# Side-chain chemistry at a minibinder interface with Endonuclease III

This site on Endonuclease III posed a problem of mixed chemistry. Its helices set lysine, arginine and glutamate beside exposed leucines, while neighbouring loops offered an aromatic ring and a glycine-rich stretch of backbone. A binder had to cover the nonpolar patches without stranding the polar groups among them.

The target sequence was: MKRASKRITKERVHKICGILNQTYSTEYKCYLNYETPWQLLFATILSAQCTDERVNQVTEKLFVKYPTLEAFAHADLKEMEQDIYSTGFYKNKAKNLILCAGQLLERHQGQVPDRLEDLVQLAGVGRKTANVIRGNIFHEPSIVVDTHVKRISRLLYLTKNEDPVKIEQDLMKVLPREQWILYNIQIITHGRSICIARRPKCGECPLQTVCPSCEV

The starting design, a helical minibinder of 92 residues, was: MSLEELKERYKEVLKEEAEKFGFKLEDLLEEAEAQSLEENREDLEKTIKQYTAELEYNEKEPEKNKKIIKMLKDTIEIDKKKLEIVEEMIAQ

Backbone model:
């Protein structure tokens, strides 16, 4: 069997995306309940290490008790911890909700910012959380680069970089915009089930015909 | 230092955290087991960076921000102790 080209061509990228979409889910849904952008931001902070169902149960009461950013910013820390206890990791989450609310009020006129650089400076907000906000509120998707995306994107020869920021930039130049959020989700699933770092299952891999690194 | 000695040092930091913030030690122990060392390191590095920047901002008005400043300093102190130990555990 002939090894796939290492070149980045529209044809190979189209086939990669097609195979991923055929193999893995193409549905992205925000399952967190919210009415305002800052409510989504806070629900996303709470969703770390927690199911969306559990977060929704908590926020159903939480957003009634704290209906404004001002209420969160002035909340009692120990009371906030109790209010969100069932989401786990409640110590840092409580601090982050209070601090983030204050940051939004004092530095962002009570509005959730749309720039990635501004979002990641908010307490409790990393690139993953920021991308959820940008995709769902601002319709500005980006590609989250974790260890699976880094490793597999290099194996697919979609990037030669090692730095996650440079990898993100390479992938956004190559992948169609509609694939950006899906690619992250699909590649994580792929890396956990088939393209396993220690023992890749290339014999079962749906990307055999388009992966230059395939070892069959 | 052995992995068991590092785990004991980490537990002592968790005891200090529990006393300082009024947490249940068992909750902190459960949390520590819920993440990989790499995930824990990443979270600690992020918190230290964000909270250090936030501390610098809030210290511009120290009388107004007294409570927040104490919370930030205490968290940073604990997280730095945790990070040192986690990095040694990863190096094993």
């Amino acid at each position: 069997m002939k090894r796939a080209s290492k070149r980045i061509t529209k044809e190979r990228v189209h086939k990669i995306c097609g195979i991923l979409n055929q193999t893995y889910s193409t549905e992205y849904k925000c399952y967190l309940n919210y009415e305002t952008p800052w409510q989504l931001l806070f629900a996303t902070i709470l969703s770390a290490q927690c199911t969306d169902e559990r977060v929704n149960q908590v926020t159903e009461k939480l957003f009634v008790k704290y209906p404004t950013l001002e209420a969160f910013a002035h909340a009692d820390l120990k009371e906030m911890e109790q209010d969100i206890y069932s989401t786990g990791f409640y110590k840092n989450k409580a601090k982050n909700l209070i601090l983030c609310a204050g940051q939004l009020l004092e530095r962002h006129q009570g509005q959730v910012p749309d720039r990635l650089e501004d979002l990641v400076q908010l307490a409790g907000v990393g690139r993953k959380t920021a991308n959820v906000i940008r995709g769902n509120i601002f319709h500005e998707p980006s590609i989250v680069v974790d260890t699976h995306v880094k490793r597999i994107s290099r194996l697919l020869y979609l990037t030669k970089n090692e730095d996650p920021v440079k990898i993100e930039q390479d992938l956004m130049k190559v992948l169609p915009r509609e694939q950006w959020i899906l690619y992250n989700i699909q590649i994580i699933t792929h890396g956990r089930s088939i393209c396993i770092a220690r023992r890749p299952k290339c014999g079962e891999c749906p990307l055999q015909t388009v992966c230059p690194s395939c070892e069959v | 230092m052995s992995l068991e000695e590092l785990k004991e040092r980490y537990k002592e930091v968790l005891k200090e955290e529990a006393e300082k913030f009024g947490f249940k030690l068992e909750d902190l122990l459960e949390e520590a087991e819920a993440q990989s060392l790499e995930e824990n390191r990443e979270d600690l590095e992020k918190t230290i960076k964000q909270y250090t920047a936030e501390l610098e901002y809030n210290e511009k008005e120290p009388e107004k921000n007294k409570k927040i400043i104490k919370m930030l300093k205490d968290t940073i102190e604990i997280d730095k102790k945790k990070l040192e130990i986690v990095e040694e555990m990863i190096a094993q």

All structures, gains and losses described here were estimated by computation, and none was measured. Each trial was made on the best design so far and compared with it, and edits were carried forward only where stated.

## Helix 3 and the contacts flanking it

The first trial combined E54P and L72S, and gave a large predicted loss. On binder helix 3, E54 had hydrogen-bonded to target Q103 and formed a salt bridge with target R107, while L72 on helix 4 had rested against target L99. The variant could not be placed reliably on the target. Proline removes the charge and tends to distort a helix, and serine offers little nonpolar surface, so either could have been responsible.

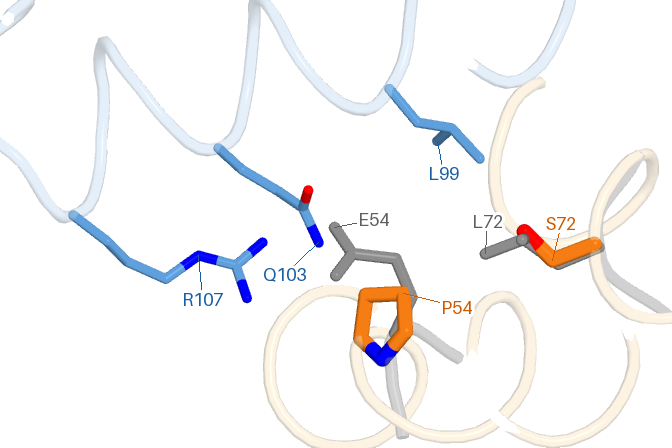
E54P and L72S are overlaid on the earlier design's pose, with old side chains in gray, new ones in orange, and target L99, Q103 and R107 in blue. Only one of the repeated predictions is pictured each time, with dashes for its possible hydrogen bonds; the description keeps to bonds found in a majority of the models.

The second trial, F21Y with E54D, was also expected to hurt badly, and no dependable binding arrangement emerged. Binder F21, on helix 1, had bonded to target K78 through its backbone, which tyrosine could in principle do too. Aspartate kept the charge at position 54 but was one carbon shorter, and may have failed to reach target Q103 and R107.

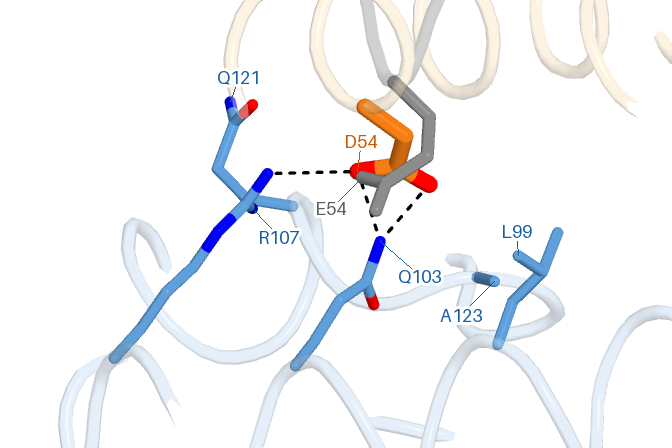
E54D is shown with target L99, Q103 and R107.

Pairing F23L with Y51E in the third trial produced a large predicted loss. Binder F23, in the loop after helix 1, had lain against target K91, and Y51 on helix 3 had covered target K95 and L99 while hydrogen-bonding to N96. The variant's position was uncertain. Both aromatic rings were gone, and a carboxylate beside the target leucine would probably be costly to bury.

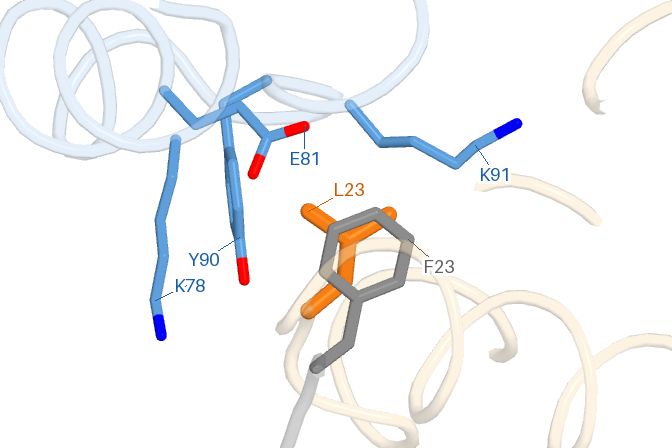
F23L is shown with target K78, E81, Y90 and K91.

The fourth trial combined Y57H and E61K, and gave a predicted gain. On helix 3, histidine preserved the tyrosine's packing against target R107 and added hydrogen bonds to target E106 and R107. In the following loop, binder E61 had lacked a steady partner, whereas K61 formed a salt bridge with E106. Binder I68 also settled against target L99. Replacing an acid with a base near a target glutamate made electrostatic sense, although the trial did not separate the edits. Both were carried forward.

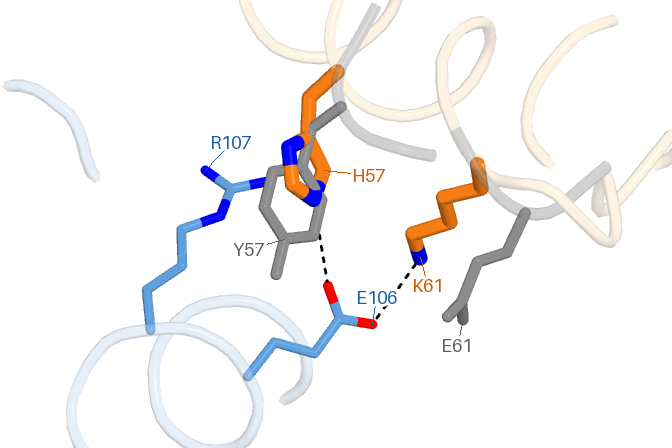
Y57H and E61K are shown with target E106 and R107.

## The junction of helices 2 and 3

A34G and E38D, in the fifth trial, were expected to hurt considerably. Binder A34 on helix 2 had touched target F89, and E38 on helix 3 had grazed target T147 and A197. Neither replacement held a steady contact, though the backbone of binder G22 gained a hydrogen bond to target K78. Glycine and aspartate both favor helices less than the residues they replaced, which may have compounded the lost packing.

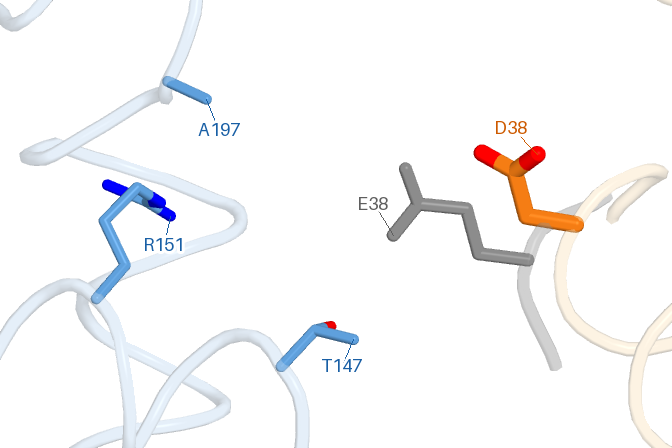
E38D is shown with target T147, R151 and A197.

The sixth trial introduced E38S and E42S, with a predicted loss. Binder E42, on helix 3, had leaned on target T147 and hydrogen-bonded to its backbone. Neither serine engaged the target, presumably for lack of reach, and the bond from binder G22 to target K78 appeared again without making up the difference.

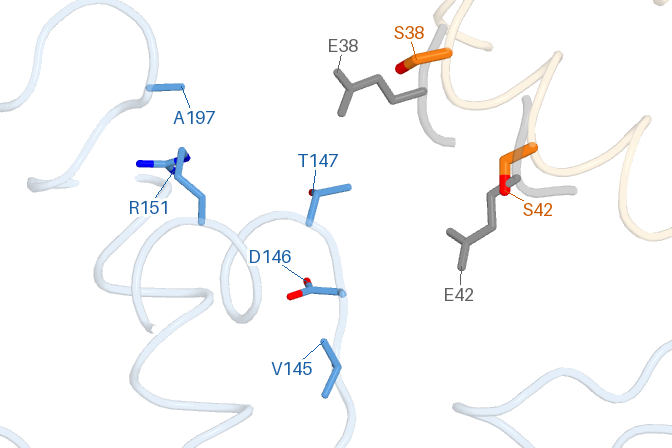
E42S and E38S are shown with target D146, T147, R151 and A197.

In the seventh trial, E42Y and H57E brought a large predicted loss, and the complex could not be modelled with confidence. Tyrosine removed the carboxylate that had met the backbone of target T147. Glutamate at binder position 57 might have paired with target R107, but it also put negative charge near target E106, the histidine's other partner.

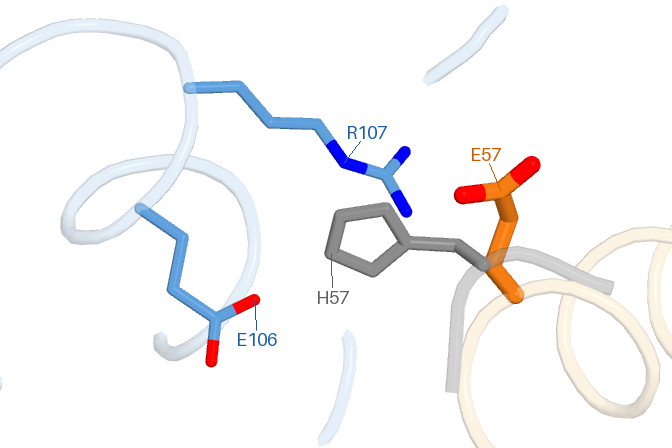
H57E is shown with target E106 and R107.

## The binding faces of helices 2, 3 and 4

The eighth trial, E54L with H57W, was expected to hurt severely. No reliable placement was found. Leucine could not reproduce the polar bonds from binder E54 to target Q103 and R107, and tryptophan may have been too bulky for the histidine's place beside target E106 and R107.

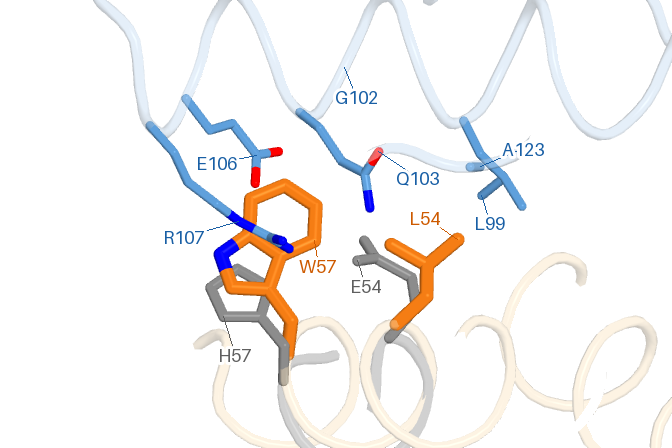
H57W and E54L are overlaid on the earlier design's pose, with target Q103, E106 and R107.

E54N and M71W followed in the ninth trial and gave another large predicted loss, again leaving the binding geometry unresolved. Asparagine could still form hydrogen bonds, but lacked the glutamate's length and charge. On helix 4, the flexible M71 had fitted against target K95 and L99, where a rigid indole might have clashed.

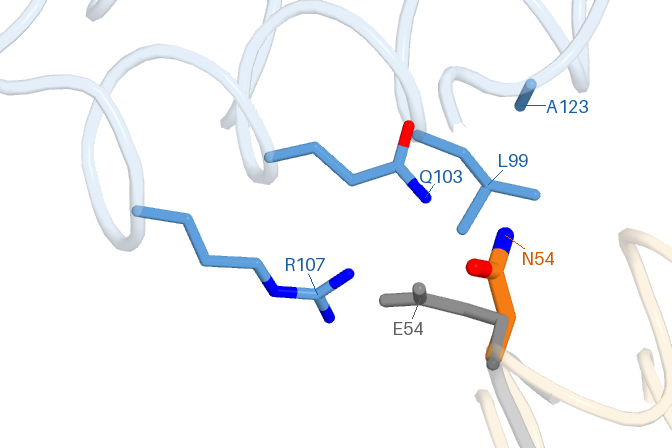
E54N is overlaid on the earlier design's pose, with target L99, Q103 and R107.

The tenth trial joined E31W to I68R, and the predicted loss was large. In the best design so far, E31 on helix 2 lay against target F89, hydrogen-bonded to its backbone and formed a salt bridge with target K91, while I68 on helix 4 covered target L99. The variant had no trustworthy placement. Tryptophan could not supply the salt bridge, and arginine would have brought charge to a nonpolar contact on a lysine-rich surface.

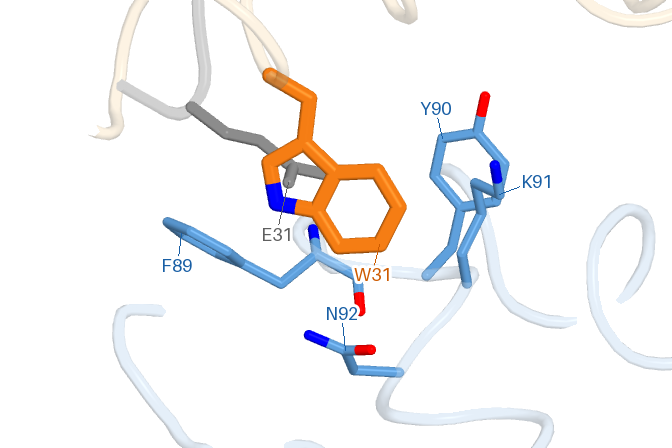
E31W is shown with target F89, Y90, K91 and N92.

Q50N and H57Y, the edits of the eleventh trial, were together expected to hurt greatly. From helix 3, Q50 had hydrogen-bonded to the backbone of target V120, L122, G124 and V125 and rested on A123. The shorter asparagine only brushed V120. Binder Y57 retained packing with target R107 and a hydrogen bond to E106, so the lost backbone network seemed the likelier cause.

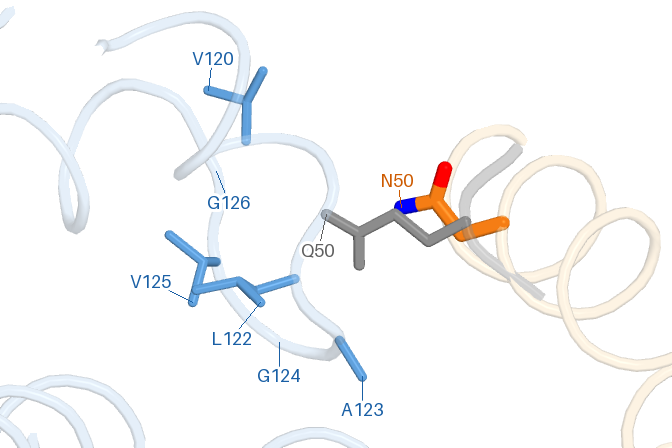
Q50N is shown with target V120, L122, A123, G124 and V125.

## The charged rim and the target's glycine-rich loop

The twelfth trial, F23Y with E39N, was expected to help. Binder Y23 kept its ring against target K91 and also reached target E81, adding packing and a hydrogen bond, as its hydroxyl would allow. On helix 3, E39 had formed a salt bridge with target R192, whereas N39 had no lasting contact. The contacts pointed to tyrosine as the source of the gain, but no variant isolated it. Both edits were kept.

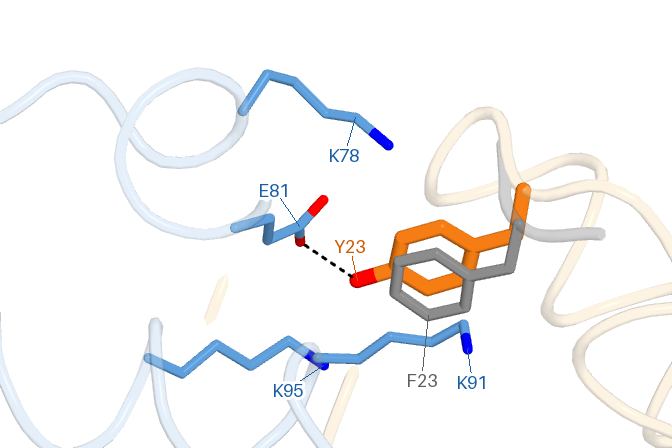
F23Y is shown with target K78, E81, K91 and K95.

In the thirteenth trial, K46L and H57Y yielded a predicted gain. Binder K46, on helix 3, had only skimmed target G124, V125 and G126, whereas leucine packed against G126. Glycine leaves the backbone exposed, which may suit a nonpolar neighbour. Binder H57 had by then lost its hydrogen bonds, and tyrosine maintained the remaining contact with target R107. Although binder Q50 no longer rested on target A123, this variant became the best design so far.

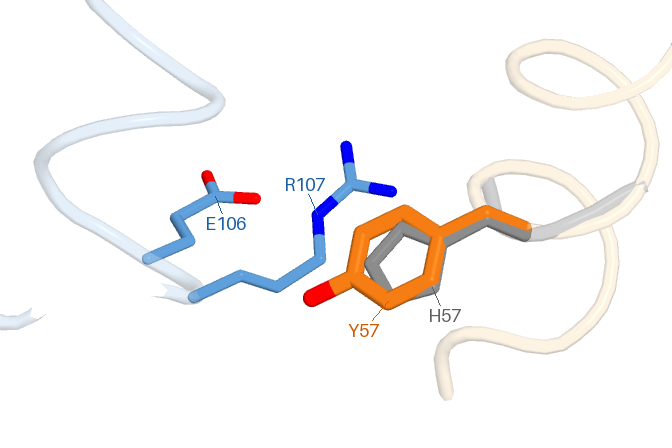
H57Y is shown with target E106 and R107.

The fourteenth trial introduced L46R and Q50R, at a large predicted loss. Binder R46 lost the contact with target G126, and R50 bonded to the backbone of target V120, L122 and V125 but not G124. Farther away, binder D27 lost its hydrogen bond to target Y90, and binder E31 and Q35 ceased to pack against target F89. The long arginines may have shifted the whole binder.

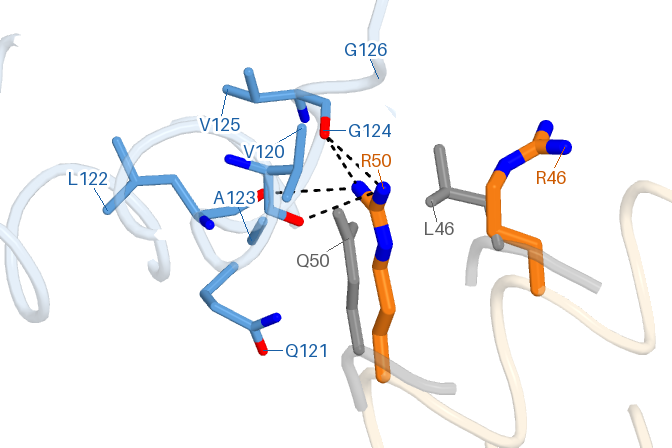
Q50R and L46R are shown with the target segment from V120 to G126.

F21Q and E54T, in the fifteenth trial, were expected to hurt substantially, and the binder's position became uncertain. Besides its backbone bond to target K78, binder F21 had been lying against target K95, a contact that glutamine might make less well. Threonine, short and neutral, could not replace the salt bridge from binder E54 to target R107.

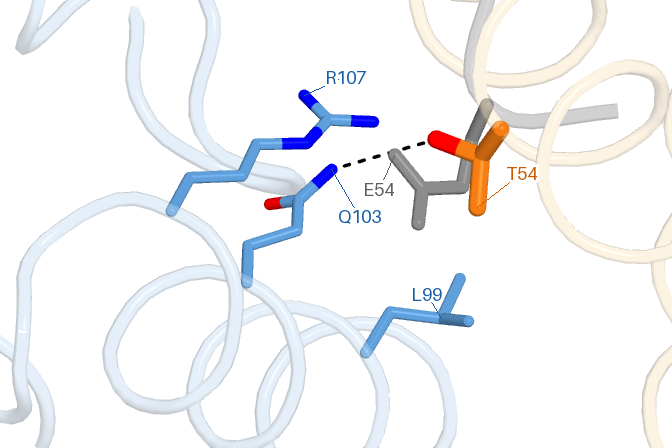
E54T is shown with target L99, Q103 and R107.

The sixteenth trial paired Q35D with Q50R and gave a large predicted loss. In the loop after helix 2, aspartate gave up the glutamine's contact with target F89. Binder R50 kept a backbone hydrogen bond only to target V120, again suggesting that arginine fitted this site less well than glutamine, whose amide both donates and accepts hydrogen bonds.

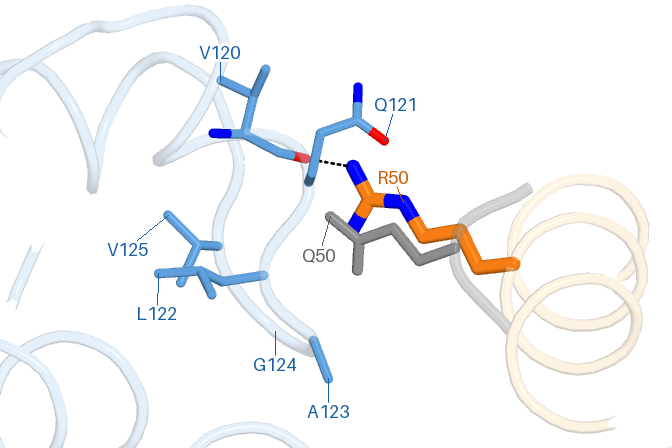
Q50R is shown with the target segment from V120 to V125.

For Y57D with T75Q, in the seventeenth trial, a loss was predicted. Binder D57 exchanged ring packing on target R107 for a salt bridge, and Q75 on helix 4 preserved the threonine's hydrogen bond to target K95. Binder Y23 gained a bond to K95, while binder I68 left target L99. The new polar contacts apparently did not repay the lost packing.

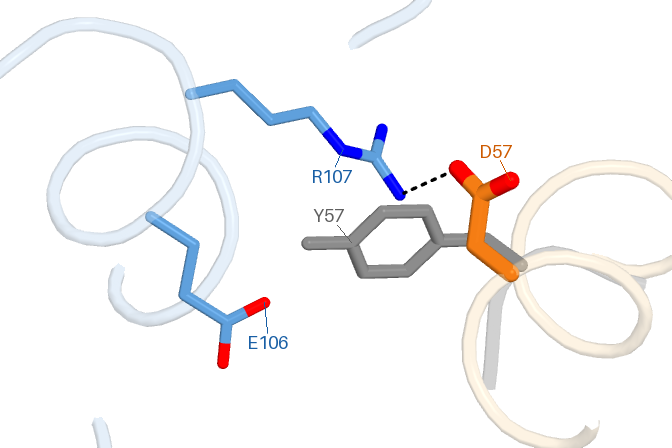
Y57D is shown with target E106 and R107.

## The interface as a whole

The best design overall came from the thirteenth trial and showed a large predicted gain over the start. It carried F23Y, E39N, K46L and E61K, with position 57 returned to tyrosine.

Its sequence was: MSLEELKERYKEVLKEEAEKFGYKLEDLLEEAEAQSLENNREDLELTIKQYTAELEYNEKKPEKNKKIIKMLKDTIEIDKKKLEIVEEMIAQ

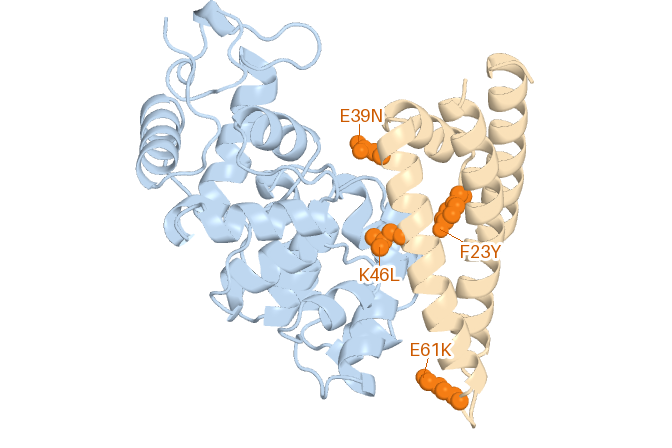
The final complex is shown with the target in pale blue, the binder in pale orange, and side chains that differ from the start as orange spheres.

The predictions favored a binder anchored by helix 3, with glutamine at 50 bonding to the target backbone between V120 and V125, and glutamate at 54 meeting target Q103 and R107. Around them, they favored leucine at 46 against target G126, tyrosine or histidine at 57 against target R107, lysine at 61 opposite target E106, and tyrosine at 23 between target E81 and K91. Binder Y51, I68, M71 and L72 supplied nonpolar cover for target L99, while binder E31 and Q35 held target F89.

Because edits came in pairs, these preferences remained inferences. The predictions argued against changing the length or charge of binder residues 50 and 54, placing an acid at 57, bringing charged or small polar side chains against target L99, and putting proline or glycine into the contacting helices.